Fitting an antibody to a helical site on formate dehydrogenase

A surface that mixes hydrophobic and polar side chains poses a chemical problem: a binder must cover the oily groups without stripping water from polar ones that it cannot pair. One such site, largely helical, lies on formate dehydrogenase from an Actinomycetes bacterium, the target here for an antibody Fv. All structures and effects on binding were computed rather than measured.

The target sequence was: MDISILTRMAGDIEKNIPVHEETYLRISEHLVKFWTPKMRSDFYQHVTSNRNDFSETLNKVVDELHAKANA

The starting Fv was: VH: EVTLKESGPALVKPTQTLTLTCTFSGFSLSDDHGWVGWIRQPPGKALEWLANIDFDDDKYYNPSLKNRLTISKDTSKNQVVLTMTNMDPVDTATYYCARFEYMAYQVWGQGTMVTVSS VL: DIQMTQSPSSLSASVGDRVTITCLASEQVYYMLAWYQQKPGKAPKLLIWAVWQLESGVPSRFSGSGSGTDYTLTISSLQPEDFATYYCQQSNDPLSTFGGGTKVEIK

Co-folded model of the target and the binder:
Amino acid sequence: MDISILTRMAGDIEKNIPVHEETYLRISEHLVKFWTPKMRSDFYQHVTSNRNDFSETLNKVVDELHAKANA
Amino acid sequence: EVTLKESGPALVKPTQTLTLTCTFSGFSLSDDHGWVGWIRQPPGKALEWLANIDFDDDKYYNPSLKNRLTISKDTSKNQVVLTMTNMDPVDTATYYCARFEYMAYQVWGQGTMVTVSS
Amino acid sequence: DIQMTQSPSSLSASVGDRVTITCLASEQVYYMLAWYQQKPGKAPKLLIWAVWQLESGVPSRFSGSGSGTDYTLTISSLQPEDFATYYCQQSNDPLSTFGGGTKVEIK
């Protein structure tokens, strides 16, 4: 799947969810439920390779996804 | 290639219990992400979602029907089973099972028509 | 649960017309909005997922837009094979909900 699609979907979630200290947990739970393992892995690799291009929230999201995949 | 096929009775009497089986191939509900859902459509009417069962064995039901519905899976047979109790003529519909992998129901069965009549 | 209000319930159009169908959600659905096409006697066919993303093999005259609670399916130039019923569907929770459908008929 094109990474631009995944980036846009994550941005739409972040744009519409109120920003709180734990918003990244809500977003990561959504991605675990609805995104395939490959989609989550591709997003993780993209964000971690480009951390300065993404918000603190989305950086926390991908780190949380990685922790859940390795638990 | 993902395929799904519904099977069950074409005719059910009022008050009886309907049991429908969805037999699928091209994915596994133990190894693959997503779910199988059941959707029905009365003749000439809109689609109505009934239930989902996902890869984690989580089950979700249409709130207006939840006391009549039971969904289960047999991953060794690639089957999902829906049971609907106390059937009524208004439940006459085509019943579909469909595969939701990541964003939507990408693949649908052909549907099976169930008529509820005396 | 999230209610999906689809409008219009039916419309008549000619080949070549621009057609717009709207879907209103009672709550936020984010990107979890899909559009299906259904022809008589057939199962629904996925057209668009994630609000705007065309399913493989779907012609580019179909497009989706919207955010939050308001969503639109557009057919830029209606073709003879596009006369069908269209449904929106949300899945911003495993509890799926379909709109009431829009029947597109020949004028």

The prefixes H: and L: mark the antibody's heavy and light chains, each numbered sequentially, and unprefixed residues belong to the target. Each candidate was built on and compared with the best design so far, called the template.

The first mutation, H:p.His33Trp, replaced a CDR-H1 histidine that hydrogen-bonded to the backbone of Lys33 and Trp35 and lay against Phe34, Trp35 and Thr36. Predicted binding improved, and the candidate became the template. The tryptophan gave up the hydrogen bonds but kept the packing and reached Pro37, while H:Tyr102 lost contact with Met39. A broader ring against this target loop probably outweighed those losses.

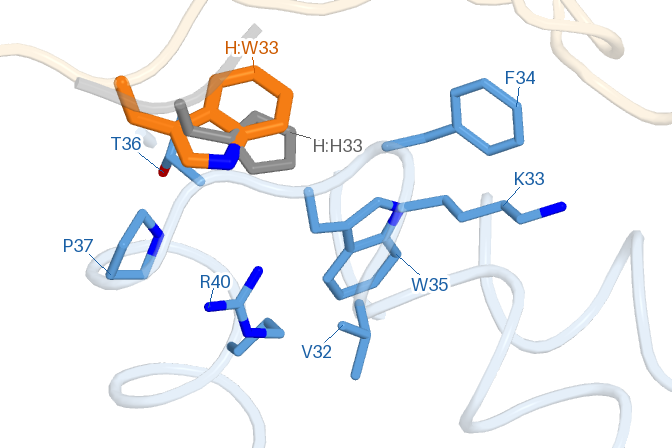
H:p.His33Trp beside Phe34, Trp35, Thr36 and Pro37, with the old side chain in gray, the new one in orange and target residues in blue. In every panel, a dashed line is a polar contact in that particular model; the text counts only contacts that most of the models share.

The next candidate combined L:p.Tyr30Phe and L:p.Met32Leu in CDR-L1, where the tyrosine had touched Asn16 and Ile17, and the methionine His30 and Phe34. It was predicted to associate with the target more readily than the template, and both mutations were carried forward. The phenylalanine rested on Ile13 and Asn16, the leucine kept only Phe34, and H:Met103 gained Met39. The nonpolar replacements may have fitted the hydrophobic helix faces better, but neither could be credited separately.

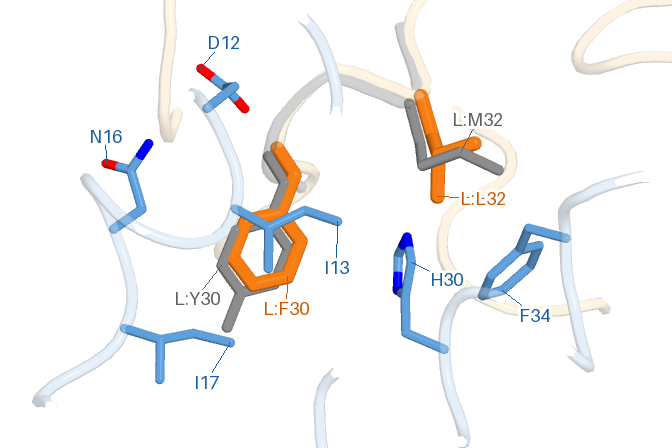
L:p.Tyr30Phe and L:p.Met32Leu with Ile13, Asn16, Ile17, His30 and Phe34.

In CDR-L2, L:p.Gln53Leu changed a glutamine that lay against Ile5. Computed against the template, the outcome was negative for binding, so the glutamine stayed. Leucine still touched Ile5 and H:Tyr102 gained Thr36, but L:Trp52 lost Met9 and L:Tyr31 lost a backbone hydrogen bond with Asp12. The local contact did not explain the decline, which may have come from shifts in the neighboring residues.

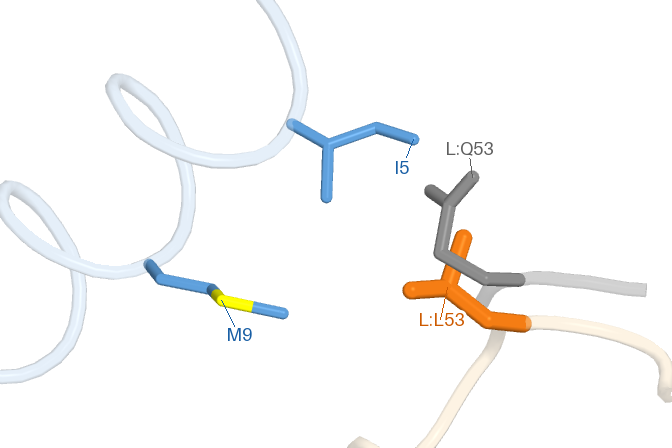
L:p.Gln53Leu with Ile5 and Met9.

The mutation L:p.Leu32Ala shortened the side chain that met Phe34. What it produced was weaker predicted binding, and the leucine was retained. Alanine made no steady contact with the target, and several contacts elsewhere lapsed, including that of H:Met103 with Met39. Salt bridges from H:Asp54 and H:Asp58 to Lys33 appeared without making up the difference, suggesting that this position needed enough nonpolar bulk to reach Phe34.

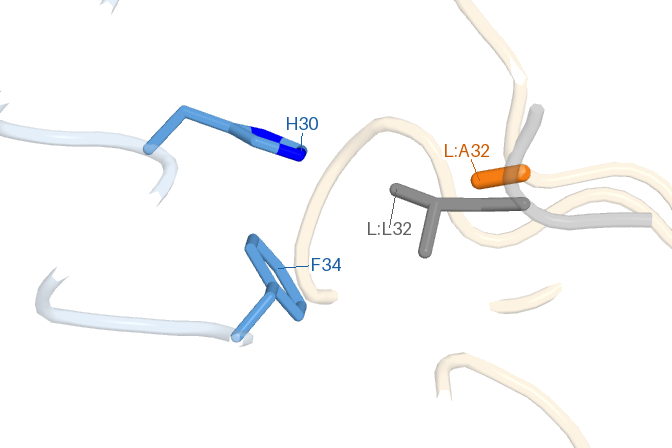
L:p.Leu32Ala with His30 and Phe34.

Next, L:p.Tyr31Gly removed a tyrosine that nestled against Met9, Ile13 and His30, hydrogen-bonded to His30 and Trp35, and shared a backbone hydrogen bond with Asp12. Here the mutation sharply lowered predicted binding and was not kept. No reliable bound arrangement emerged from which to read new contacts. Glycine offers neither ring nor hydroxyl and also makes a loop more flexible, any of which could have contributed.

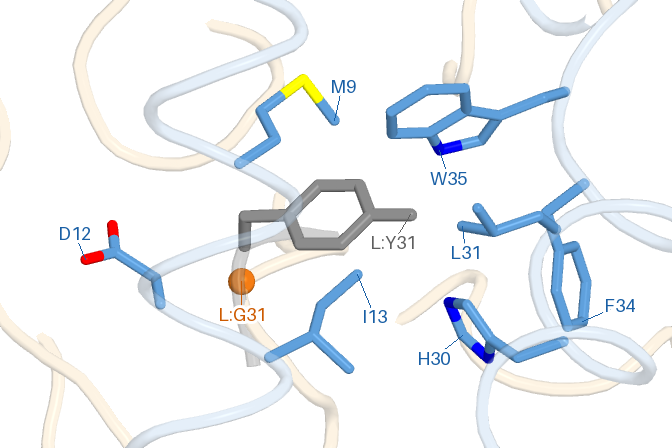
L:p.Tyr31Gly with Met9, Asp12, Ile13, His30 and Trp35.

At the same position, L:p.Tyr31Trp put a larger aromatic group where the tyrosine met Met9, Ile13, His30 and Trp35. The verdict was greatly reduced predicted binding, and the template stood. The placement of the antibody was again uncertain. Aromatic character alone seemed insufficient, perhaps because an indole is wider than a phenol and cannot reproduce the geometry of its hydrogen bonds.

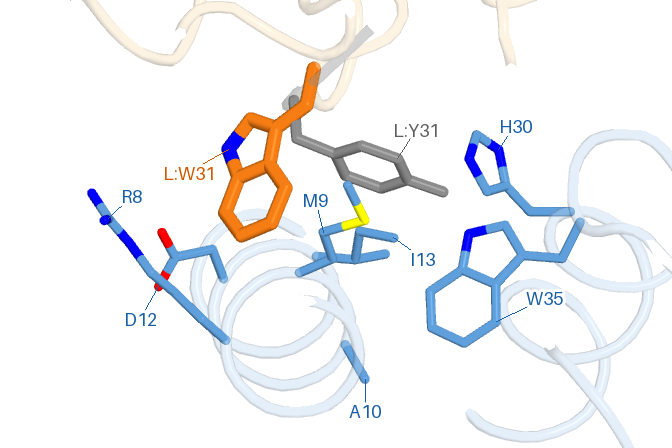
L:p.Tyr31Trp with Met9, Asp12, Ile13, His30 and Trp35.

In CDR-H3, H:p.Met103Trp enlarged a residue that touched Met9, Trp35 and Met39. In terms of predicted binding, this candidate was improved, and it became the template. The tryptophan kept those partners, added Met1 and Phe34, and hydrogen-bonded to the Phe34 backbone. Elsewhere, H:Tyr102 regained Met39 and L:Gln28 bonded to the Asn16 backbone, although H:Trp33 lost Phe34 and L:Pro94 lost Lys33. The indole probably filled this hydrophobic patch more completely, since flexible methionines adapt well to a flat ring.

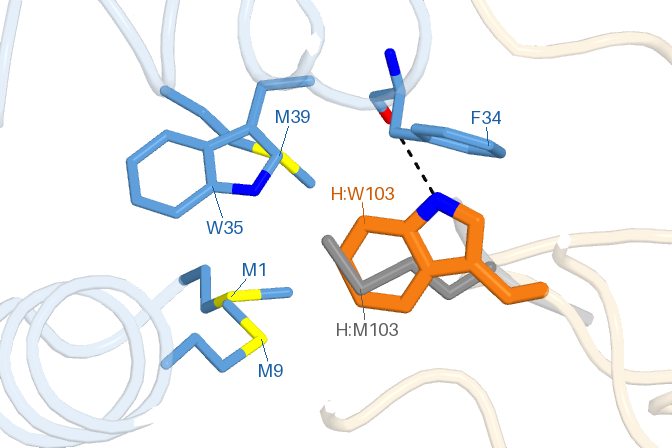
H:p.Met103Trp with Met1, Met9, Phe34, Trp35 and Met39.

The framework mutation L:p.Trp49Val replaced a tryptophan that covered Met1 and Ile5. The candidate was expected to associate far less readily than the template and was set aside. Its complex could not be modelled with confidence. Valine is hydrophobic too, but was probably too short to span these residues near the target's amino terminus.

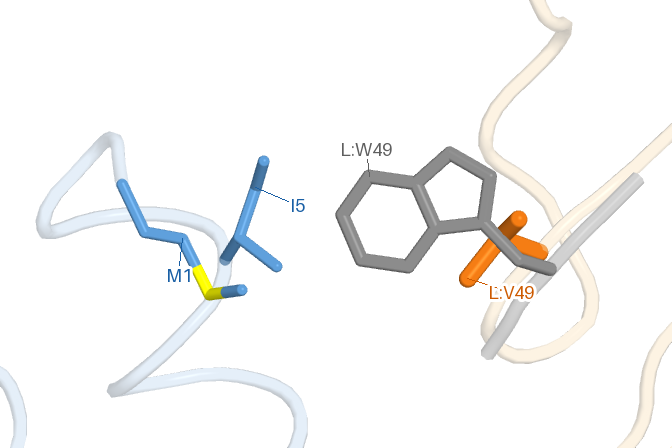
L:p.Trp49Val, laid onto the template's pose, with Met1 and Ile5.

With L:p.Trp52Asp, a carboxylate replaced a CDR-L2 ring that now lay along Arg8 and Asp12. Relative to the template, the computed outcome was strongly negative for binding, and the tryptophan stayed. The aspartate formed a salt bridge with Arg8, and H:Trp33 and H:Trp35 gained Phe34. However, L:Gln28 lost its bond to the Asn16 backbone, and L:Ser67 its hydrogen bonds to Asp12 and Asn16. An ion pair competing with water was probably a poor exchange for broad packing, and Asp12 may have repelled the new charge.

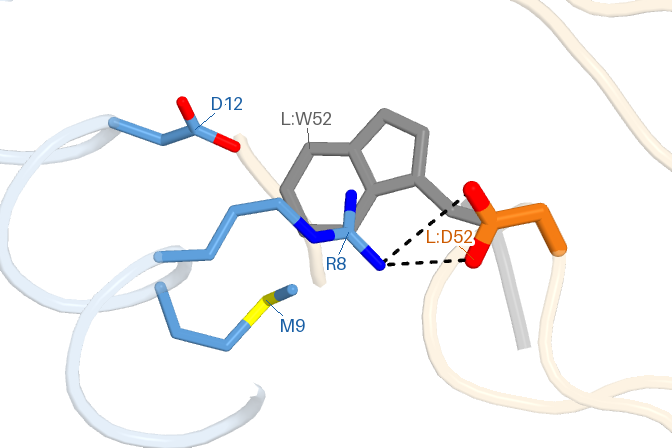
L:p.Trp52Asp with Arg8, Met9 and Asp12.

The mutation L:p.Tyr31Ile substituted a branched aliphatic chain for the phenol that contacted Met9 and Ile13 and bonded to His30 and Trp35. It produced much weaker predicted binding and was dropped. No dependable pose was found. Together with the glycine and tryptophan results, this suggested that the site required tyrosine's combination of shape and hydroxyl, although their separate contributions remained unresolved.

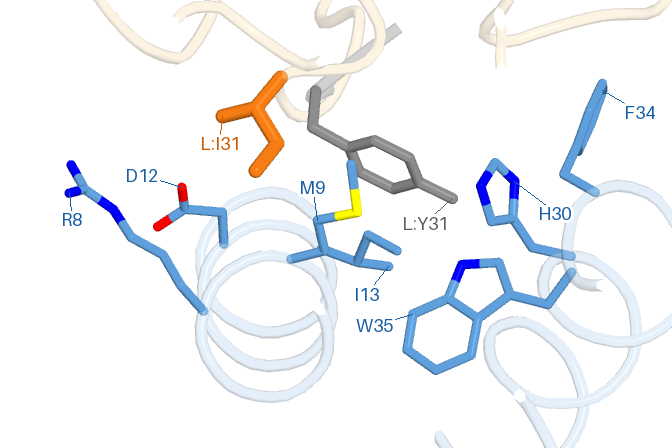
L:p.Tyr31Ile with Met9, Ile13, His30 and Trp35.

Elsewhere in CDR-L1, L:p.Gln28Asp altered the glutamine that leaned on Asn16 and hydrogen-bonded to its backbone. Here predicted binding fell steeply, so the glutamine was kept. The modelled complex was too uncertain to assign contacts. Aspartate is shorter, charged and lacks a side-chain hydrogen-bond donor, so it plausibly could not take over the amide's role.

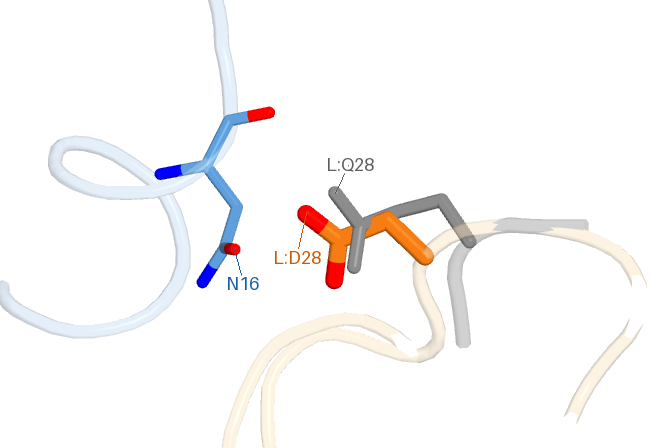
L:p.Gln28Asp, laid onto the template's pose, with Asn16.

In the heavy chain, H:p.Trp103Asp exchanged the indole lying among Met1, Met9, Phe34, Trp35 and Met39 for a small acid. The computed verdict was greatly reduced binding, and the template was retained. No trustworthy pose resulted. The likely costs were lost packing and the removal of water from a charge in nonpolar surroundings, consistent with the order of tryptophan over methionine over aspartate.

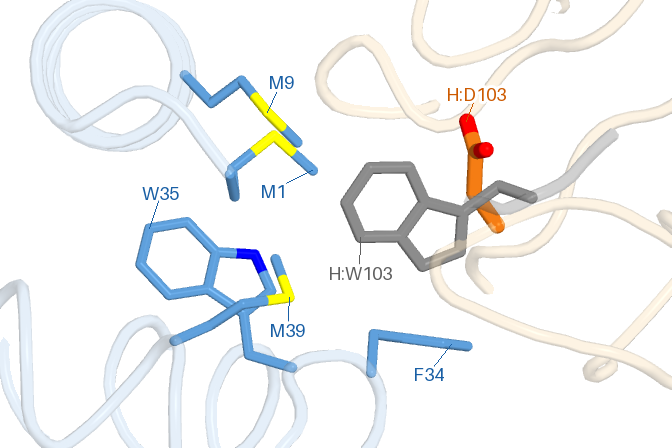
H:p.Trp103Asp with Met1, Met9, Phe34, Trp35 and Met39.

The mutation H:p.Trp33Tyr changed a tryptophan whose only partner in the current template was Thr36. Predicted binding was essentially unchanged, and the tryptophan remained. Tyrosine touched both Thr36 and Pro37. Either large ring apparently served against this loop, which seemed less selective about shape than the surroundings of L:Tyr31.

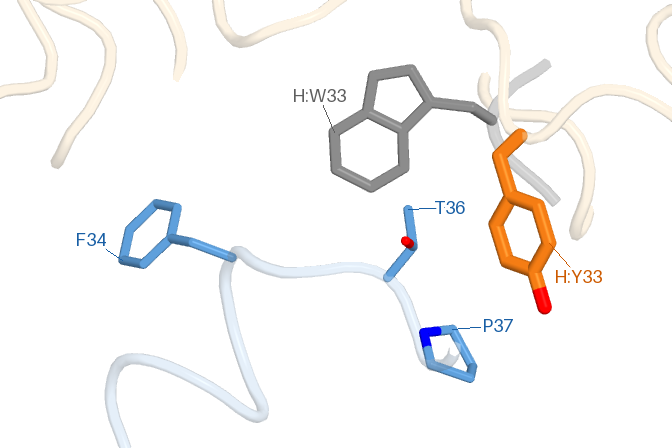
H:p.Trp33Tyr with Phe34, Thr36 and Pro37.

With L:p.Phe30Leu, an aliphatic chain replaced the ring spanning Ile13, Asn16 and Ile17. The candidate was predicted to associate much less readily than the template and was not adopted. Leucine only grazed Ile13, Asn16 and His30, while L:Tyr31 lost its backbone bond with Asp12 and L:Ser67 its bonds to Asp12 and Asn16. The ring probably both covered the helix and held nearby polar groups in register.

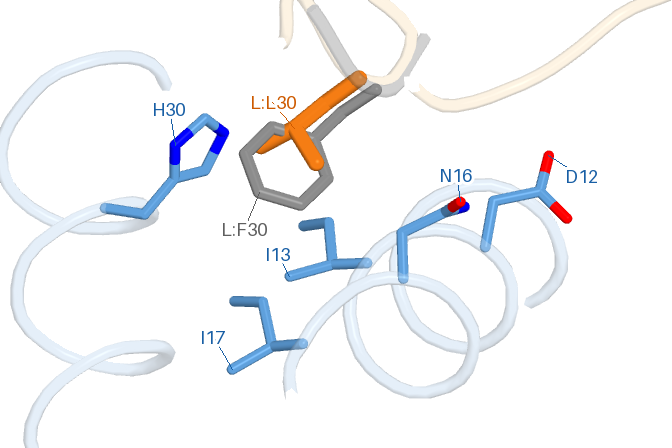
L:p.Phe30Leu with Asp12, Ile13, Asn16, Ile17 and His30.

Another candidate joined L:p.Gln28Asp and L:p.Phe30Leu, changing both the amide bonded to Asn16 and the ring over Ile13, Asn16 and Ile17. The computed comparison with the template was strongly negative for binding, and neither mutation was kept. The antibody could not be placed reliably. Each mutation had been very costly alone, and there was no sign that either compensated for the other.

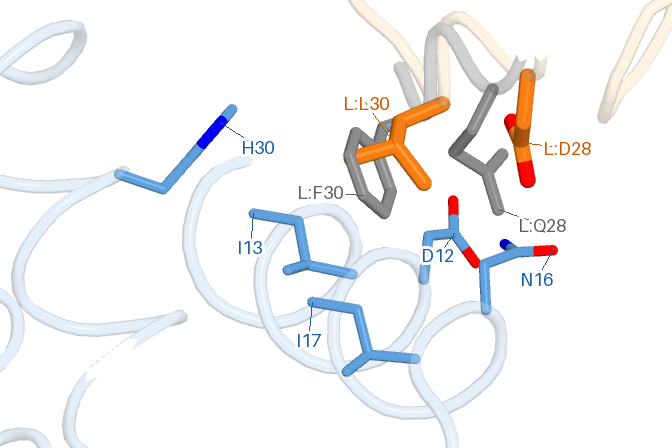
L:p.Gln28Asp and L:p.Phe30Leu with Ile13, Asn16 and Ile17.

The pairing of L:p.Tyr31Trp with L:p.Gln53Ser changed the tyrosine bonded to His30 and Trp35 along with the glutamine beside Ile5. What the pair produced was far weaker predicted binding, leaving the template in place. No convincing complex was obtained. Loss of the tyrosine could have accounted for the result, given its effect on an earlier template, so the serine's contribution remained unknown.

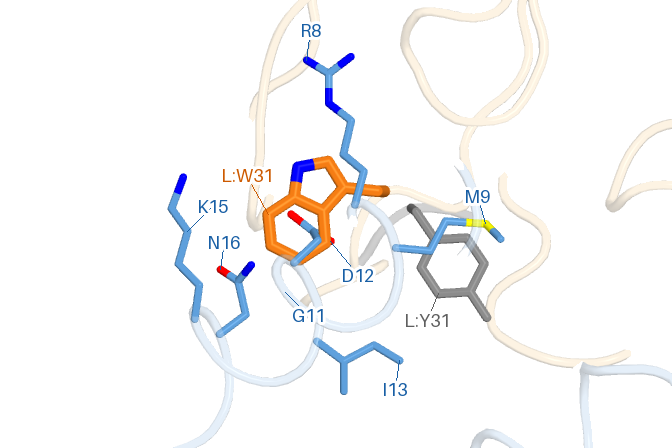
L:p.Tyr31Trp, laid onto the template's pose, with Met9, Asp12, Ile13 and Asn16.

The best design overall carried H:p.His33Trp, H:p.Met103Trp, L:p.Tyr30Phe and L:p.Met32Leu. It was predicted to bind far better than the starting Fv, and its interface was modelled with confidence.

Its sequence was: VH: EVTLKESGPALVKPTQTLTLTCTFSGFSLSDDWGWVGWIRQPPGKALEWLANIDFDDDKYYNPSLKNRLTISKDTSKNQVVLTMTNMDPVDTATYYCARFEYWAYQVWGQGTMVTVSS VL: DIQMTQSPSSLSASVGDRVTITCLASEQVFYLLAWYQQKPGKAPKLLIWAVWQLESGVPSRFSGSGSGTDYTLTISSLQPEDFATYYCQQSNDPLSTFGGGTKVEIK

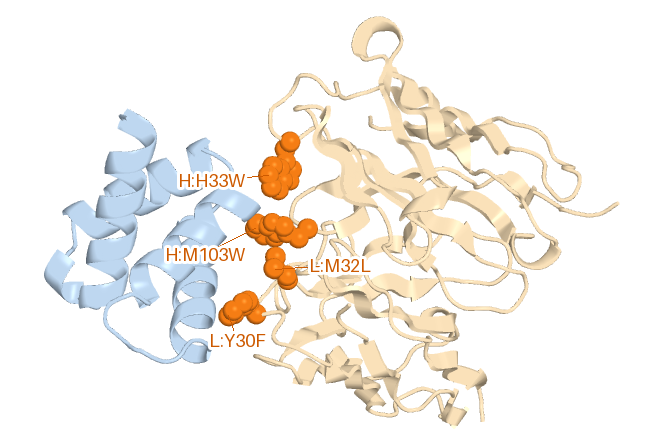
The whole final complex, with the target in pale blue, the binder in pale orange and side chains that differ from the start as orange spheres.

For this target, the predictions favored aromatic packing supported by well-placed, uncharged hydrogen-bonding groups. The interface rested on H:Trp103 among the methionines, Phe34 and Trp35, and on L:Tyr31, bonded to His30 and Trp35, for which no tested substitute served. Broad rings were also preferred at L:Phe30 over Ile13, Asn16 and Ile17, at L:Trp49 over Met1 and Ile5, and at L:Trp52 along Arg8 and Asp12.

Around these rings, the predictions favored L:Leu32 for its reach to Phe34, the amides of L:Gln28 and L:Gln53 beside Asn16 and Ile5 respectively, and either H:Trp33 or H:Tyr33 against Thr36. They argued against replacing the contact rings with small or aliphatic residues, against enlarging L:Tyr31, and against aspartate in place of L:Gln28, L:Trp52 or H:Trp103, even where it could form a salt bridge.